Interviewer: The target is the phosphocarrier protein HPr from Chlamydiia, and the binder is a nanobody, each numbered sequentially along the chain shown.

Target sequence: MKENSNQKKTCPSQARAYFVVQNDRGIHTRPATEIVRLASQFKCDLRLNYRKIEVNARSILGILMLEAGKGARILVKAKGDDAEEAILAMKKLASEQFHIKY

Starting nanobody: EVQLVESGGGLVQAGGSLRLFCAASGFTFSNALDAWLRQAPGKRREWVALINAGGDTEYADSVKDRFTISRDNAKNTVSLQMNSLKPEDTAIYFCARVDSSHRILWGQGTQVTVSS

The predicted pose of the binder on its target:
Amino acid sequence: MKENSNQKKTCPSQARAYFVVQNDRGIHTRPATEIVRLASQFKCDLRLNYRKIEVNARSILGILMLEAGKGARILVKAKGDDAEEAILAMKKLASEQFHIKY
Amino acid sequence: EVQLVESGGGLVQAGGSLRLFCAASGFTFSNALDAWLRQAPGKRREWVALINAGGDTEYADSVKDRFTISRDNAKNTVSLQMNSLKPEDTAIYFCARVDSSHRILWGQGTQVTVSS
């Protein structure tokens, strides 16, 4: 174990959390587009996992392949220096139903 | 500009309790997600608790049932009640806010040290 101001062990940041799909029509093209737009604001590697299918959060086709409906619990995995920020932003976006009003 | 300022950190014995506060200046908590994260020495920062605009809360497994996040709109504060503290809870604790544009505001952090 090492500790000092310049020698703090800089591990790649990793974060994970779930969000629940609240949208009545699930993650269709519009929520998927919002997810990609959010992911592009961050530098970390962002993955979404649902029922053991893991996809790149920057891929609209990948996100649609999850076939996540209302109530789906999606695991967000982030790796990179801004991983925690991306997780928090993703959880907020999901809580806002990906800016789709129903 | 909006600032987040943490307070309430300190030294506490294992099994004890501590309450952290995060004060937000210059605005209300409308439509924001607030969170607490922590960074232990030599470890990456990890989220521990959050509360969304609708008041729904979520906790990391490591702190579930011991920590409680709450929000006081009258005081424009977010707090973290930490019970049954363990040495592994020793960390710098940060509050964070995610705004409507998905920008993240960070506090400067407050040290929590749990001794055995």

Both the structures and the binding effects we discuss are computed predictions; none of them has been measured.

Interviewer: Hey, D99->E in CDR3: good idea or bad idea for binding?

Designer: Neither, really; predicted binding holds about steady, so the working design keeps D99. There, the backbone of D99 hydrogen-bonds to the target's K92. With E99 that bond is gone and only a marginal contact with K92 remains, while I104, also in CDR3, loses its contact with the target's F42. Both side chains are acidic, so the charge is unchanged, which may be why so little shifts overall.

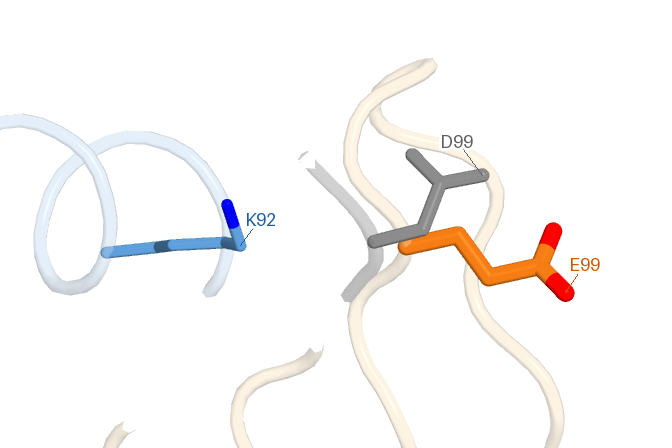
Close-up of D99->E, with the old side chain in gray, the new one in orange and the target's K92 in blue. Throughout, dashed lines are the polar contacts of just the one model drawn; some don't hold up in repeat predictions, and the text doesn't count them.

Interviewer: Say whether N31->Q, in CDR1, raises binding.

Designer: It doesn't; the model expects it to fall a long way, and N31 stays. In the working design the backbone of N31 hydrogen-bonds to the target's K92. For Q31 the prediction gives no placement against the target that can be trusted. Q is simply a longer relative of N with the same polar group, and since the known contact comes from the backbone, the contacts don't explain why the extra length would cost so much.

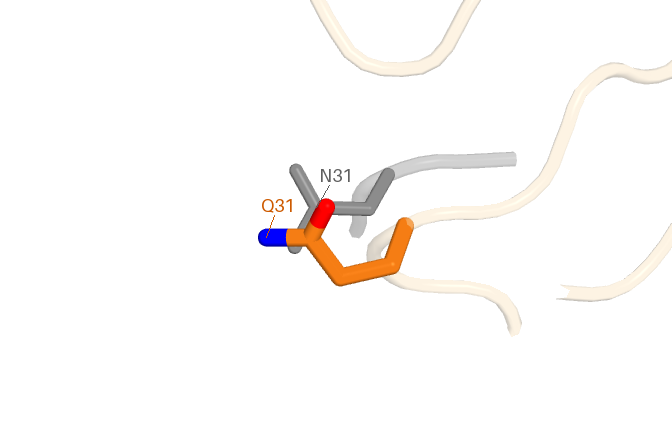
Close-up of N31->Q, with no target residue near enough to be drawn.

Interviewer: A32->F/S101->P, one change in CDR1 and one in CDR3: keep or toss, binding-wise?

Designer: Toss; predicted binding worsens sharply, and neither substitution is carried forward. Before the change, A32 only grazes the target's K92 and S101 only grazes its Q41, so little direct contact is at stake. The variant has no reliable predicted pose. P is rigid and F is far bulkier than A, so either could disturb its loop, but the pair can't tell us which one matters.

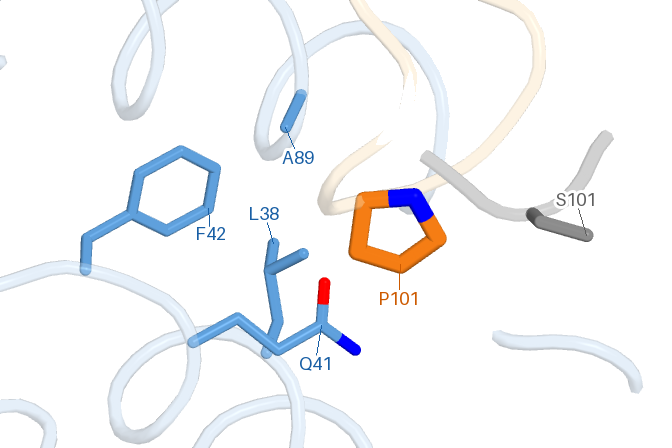
Close-up of S101->P, laid onto the working design's pose, with the target's L38, Q41, F42 and A89.

Interviewer: Hey, N31->Y/E58->L, in CDR1 and CDR2: good idea or bad idea for binding?

Designer: Bad idea; binding is predicted to drop heavily, and the working design stays as it is. It has the N31 backbone bond to the target's K92, and a salt bridge from E58 to the target's K91. L58 has no charge to offer K91, which is a likely part of the loss. Still, the two substitutions arrive together and the model finds no dependable pose, so the blame can't be divided.

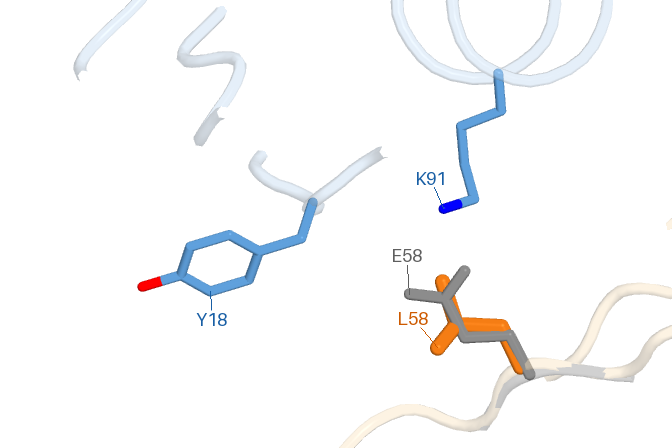
Close-up of E58->L, laid onto the working design's pose, with the target's Y18 and K91.

Interviewer: Say whether S101->H, in CDR3, raises binding.

Designer: It does, by prediction, and H101 joins the working design. Oddly, residue 101 itself hardly changes its dealings with the target: S101 brushes Q41, and so does H101. The visible difference is next door, where H102 now also rests against the target's Q41 and A89. The larger side chain at 101 may help settle its neighbor, though that is only an inference from those added contacts.

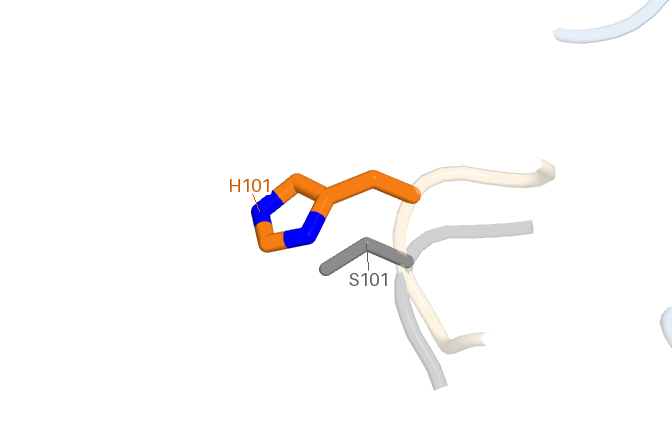
Close-up of S101->H, with no target residue near enough to be drawn.

Interviewer: H102->L, right beside it: keep or toss, binding-wise?

Designer: Keep; predicted binding improves, and L102 goes forward alongside H101. H102 touches the target's L38, Q41, F42 and A89 and hydrogen-bonds to Q41. L102 gives up that bond and sits against L38, A89 and K92 instead, while the backbone of H101 picks up a hydrogen bond to Q41. A greasy side chain plausibly suits L38 and A89, which are nonpolar themselves.

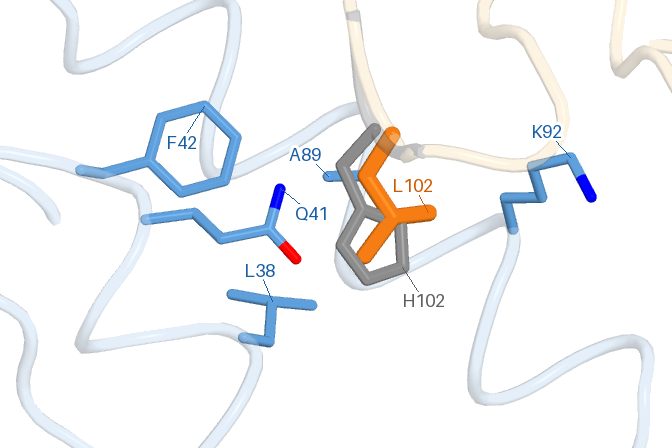
Close-up of H102->L, with the target's L38, Q41, F42, A89 and K92.

Interviewer: Hey, E58->Y in CDR2: good idea or bad idea for binding?

Designer: Bad idea; the prediction is a large drop, so E58 remains. This time the substitution is alone, so the loss belongs to position 58. E58 forms a salt bridge with the target's K91. Y58 is big and aromatic but carries no negative charge to pair with that lysine, and the model can't place the variant with confidence. The missing charge is the likeliest reason.

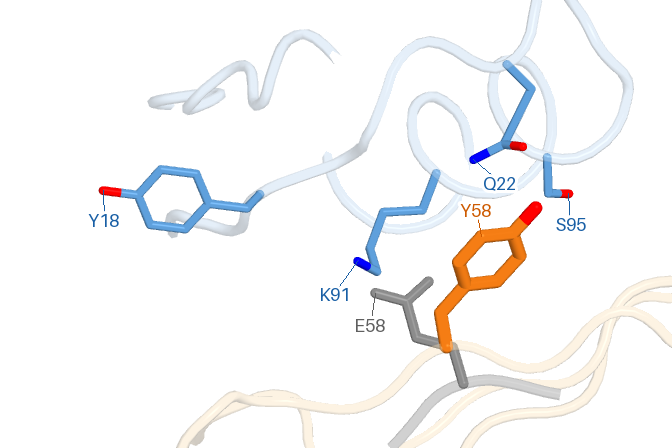
Close-up of E58->Y, with the target's Y18, Q22, K91 and S95.

Interviewer: Say whether A35->F, in CDR1, raises binding.

Designer: It doesn't; it lowers predicted binding by a wide margin, and A35 stays. A35 only skims the target's L88. F35 lies against both L88 and K91, and N52 of the binder gains a hydrogen bond to the backbone of the target's S95. But other contacts go: the H101 backbone bond to Q41, I104 against F42, and W106 against E85. F is much larger than A, so it may be pushing its surroundings out of place.

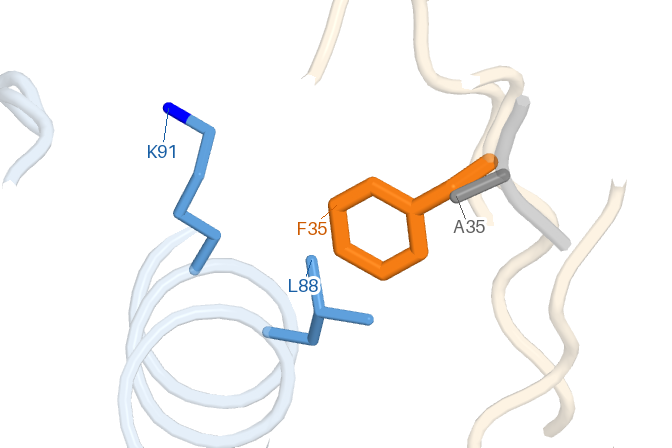
Close-up of A35->F, with the target's L88 and K91.

Interviewer: L33->I/I104->Y, in CDR1 and CDR3: keep or toss, binding-wise?

Designer: Toss; binding is predicted to worsen severely, and both original residues remain. L33 covers the target's K92, and I104 contacts its F42 and E85. L to I is a modest change of shape, whereas I to Y brings in a bulkier, partly polar ring. That makes Y104 the easier suspect, but no variant separates the two, and without a trustworthy pose the contacts can't settle it.

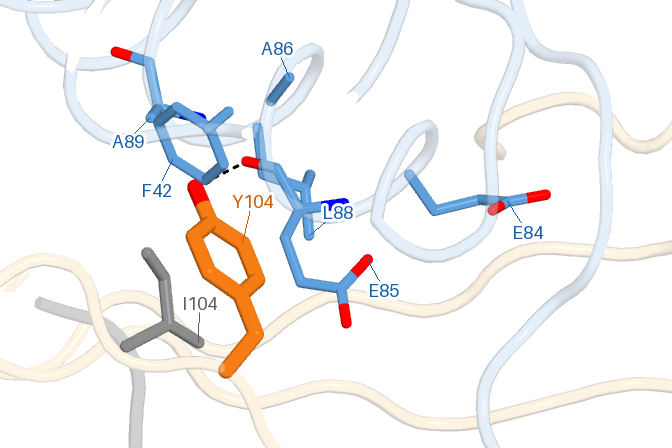
Close-up of I104->Y, with the target's F42, E84, E85, A86, L88 and A89.

Interviewer: Hey, L102->T in CDR3: good idea or bad idea for binding?

Designer: Bad idea; predicted binding falls far below the working design, which keeps L102. That leucine lies against the target's L38, A89 and K92. T102 is smaller and has a polar hydroxyl, so it probably can't cover the same nonpolar surface, and the model no longer offers a convincing pose.

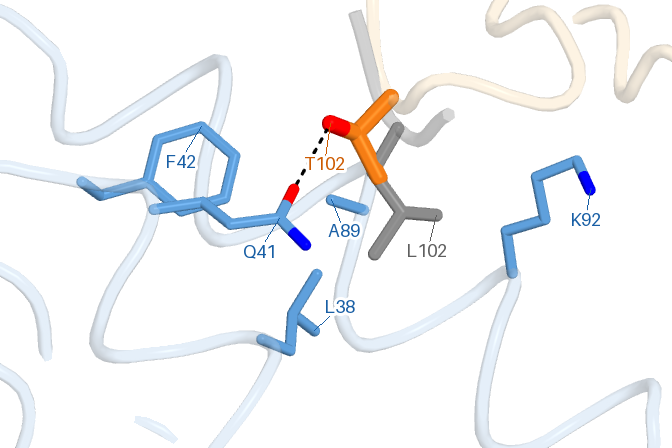
Close-up of L102->T, with the target's L38, Q41, F42, A89 and K92.

Interviewer: Say whether V98->I/S100->D, both in CDR3, raises binding.

Designer: It doesn't; predicted binding goes down, though less drastically than with T102, and neither substitution is kept. V98 touches the target's L88 and K92; I98 trades L88 for A89. S100 hardly meets K92, while D100 forms a salt bridge with it but also sits near the target's E96, another negative charge. Meanwhile the H101 backbone bond to Q41 and the I104 contact with F42 disappear. Repulsion from E96 may offset the new salt bridge, but the pair leaves each share unknown.

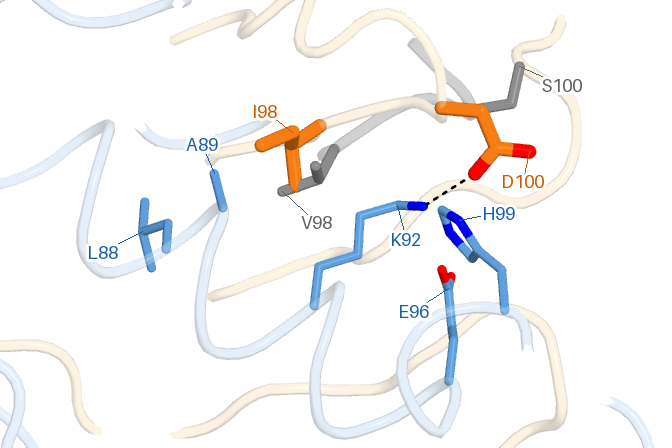
Close-up of V98->I/S100->D, with the target's L88, A89, K92, E96 and H99.

Interviewer: L33->D, in CDR1: keep or toss, binding-wise?

Designer: Toss; the computed binding is far worse, and L33 stays. An acid near the target's K92 might sound attractive, yet the model doesn't keep the nanobody there. It predicts a different pose, with D33 hydrogen-bonding to the target's S59 and touching S59 and L61. Swapping a nonpolar side chain for a charged one removes the greasy cover L33 gives K92, which may be what the original pose depends on.

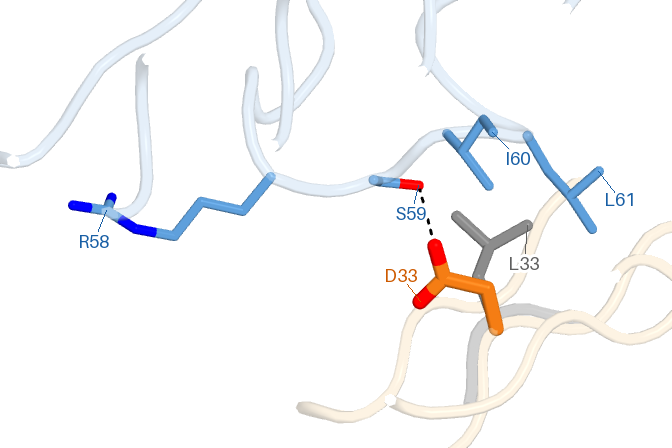
Close-up of L33->D, with the old binder laid onto the new pose and the target's R58, S59, I60 and L61.

Interviewer: Hey, L50->Y in CDR2: good idea or bad idea for binding?

Designer: Bad idea; binding is predicted to drop steeply, and L50 remains. On contacts alone it looks harmless: L50 rests on the target's K91, and Y50 does the same while also reaching S95. The one listed loss is the H101 backbone bond to Q41, at a different loop. That hardly seems enough for so large a penalty, so the contacts leave this result mostly unexplained.

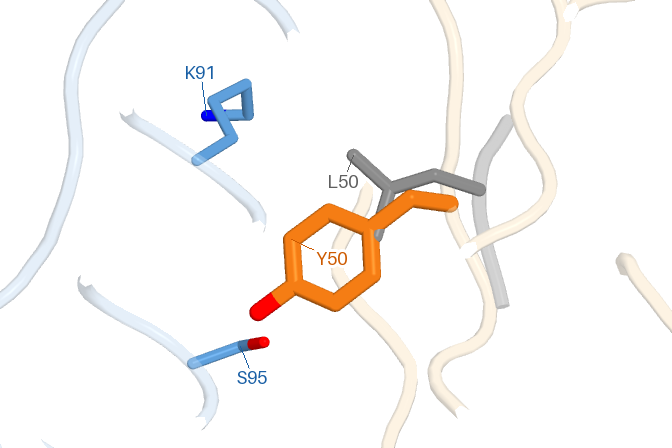
Close-up of L50->Y, with the target's K91 and S95.

Interviewer: Say whether L102->K, in CDR3, raises binding.

Designer: It doesn't; it lowers predicted binding greatly, and L102 is retained. L102 sits against the target's L38, A89 and K92. K102 would bring a positive charge toward a lysine that is already positive, and like charges repel. No credible pose comes out of the prediction, so that remains a chemical inference rather than something visible in the contacts.

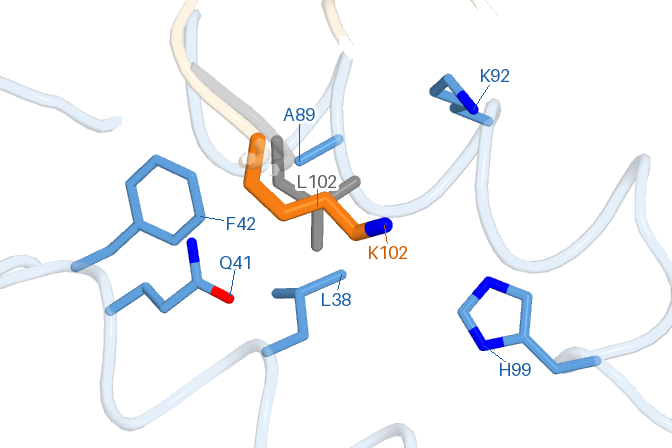
Close-up of L102->K, laid onto the working design's pose, with the target's L38, Q41, F42, A89, K92 and H99.

Interviewer: E58->T, in CDR2: keep or toss, binding-wise?

Designer: Toss; predicted binding worsens by a large margin, and E58 holds its place. Here the loss is easy to see: the salt bridge between E58 and the target's K91 vanishes, and T58 makes no lasting contact with the target. The H101 backbone bond to Q41 goes too. T is polar but uncharged, so polarity alone doesn't appear to replace the negative charge.

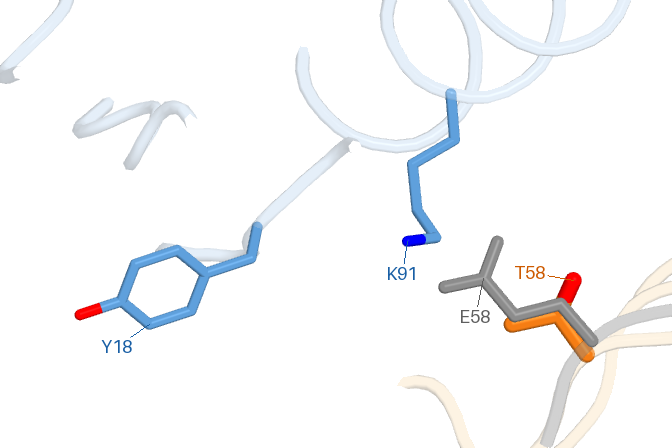
Close-up of E58->T, with the target's Y18 and K91.

Interviewer: Hey, L102->Q in CDR3: good idea or bad idea for binding?

Designer: Bad idea; the model has binding falling far, and the working design still carries L102. Q is similar in size to L but polar, so the likely cost is the nonpolar contact that L102 makes with the target's L38 and A89, beside K92. As with T102 and K102, the prediction gives no pose worth relying on.

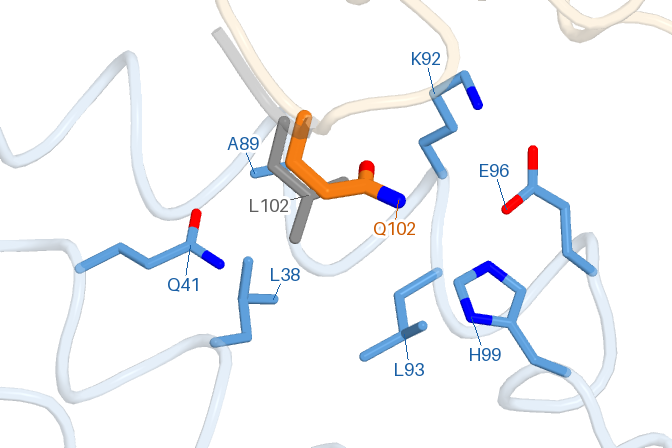
Close-up of L102->Q, with the target's L38, Q41, A89, K92, L93, E96 and H99.

Interviewer: Say whether L50->Y/L102->W, in CDR2 and CDR3, raises binding.

Designer: It doesn't; predicted binding lands far lower, and both leucines stay. Yet W102 touches more of the target than L102 does, adding Q41, L93 and H99 to L38, A89 and K92, and V98 gains A89. Y50 again meets K91 and S95, and the H101 backbone bond to Q41 is again missing. Since L50->Y alone is also predicted to be much worse, it may account for the loss, and W102 on its own remains unjudged.

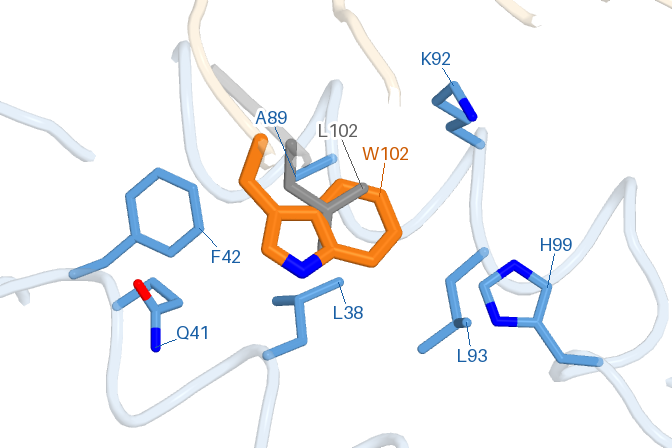
Close-up of L102->W, with the target's L38, Q41, F42, A89, K92, L93 and H99.

Interviewer: L33->F/L102->Y, in CDR1 and CDR3: keep or toss, binding-wise?

Designer: Keep; predicted binding improves, and both substitutions enter the working design. F33 covers the target's K91 as well as K92, where L33 reaches only K92. Y102 keeps L38, A89 and K92, adds L93 and H99, and hydrogen-bonds to E96 and H99. I104 exchanges F42 for L88. An aromatic ring with a polar hydroxyl suits this mixed surface, but the two substitutions come together, so neither can claim the gain.

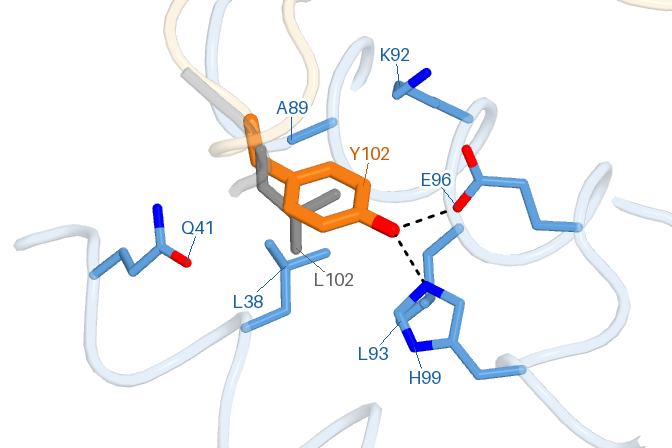
Close-up of L102->Y, with the target's L38, Q41, A89, K92, L93, E96 and H99.

Interviewer: So which design is the overall best?

Designer: This one, with F33, H101 and Y102 in place of the starting L33, S101 and H102. Its predicted binding is far better than the starting design's, and its modelled interface is confident.

Final nanobody: EVQLVESGGGLVQAGGSLRLFCAASGFTFSNAFDAWLRQAPGKRREWVALINAGGDTEYADSVKDRFTISRDNAKNTVSLQMNSLKPEDTAIYFCARVDSHYRILWGQGTQVTVSS

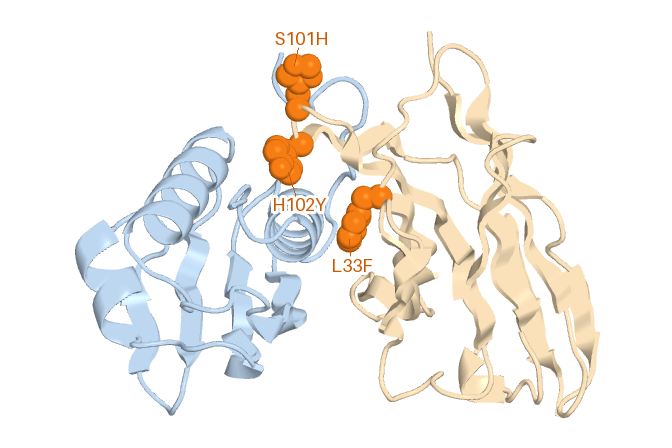
The whole final complex, with the target in pale blue, the binder in pale orange and the side chains that differ from the start shown as orange spheres.

Interviewer: What does this target want from a binder, then?

Designer: The predictions favor a negative charge facing the target's K91. E58 supplies it, and L, Y and T all fare far worse there, although L was tried only alongside N31->Y. They also favor nonpolar or aromatic cover over K91 and K92. L33 and F33 both serve, F33 only as half of a favorable pair, while D33 shifts the whole pose. L50 is best left alone, even if the contacts don't say why Y50 fails.

Interviewer: And CDR3?

Designer: Position 102 faces L38, A89 and K92, and needs a side chain that can cover nonpolar surface. L is predicted to beat H, and Y does well together with F33; T, K and Q, all polar or charged without a ring, are strongly disfavored. H101 is favored over S101, and its backbone reaches Q41. V98 and I104 add nonpolar contact around L88, and their substitutions were tried only in pairs that lowered predicted binding.

Interviewer: What should a designer avoid?

Designer: Bulk at A35, going by F35, and changes at N31, whose backbone bonds to K92: even the close relative Q is predicted to do badly. Be wary of a new acid near E96, though D100 was only seen with I98. And don't just count contacts: F35 and Y50 each gain some, yet both are predicted to bind much worse.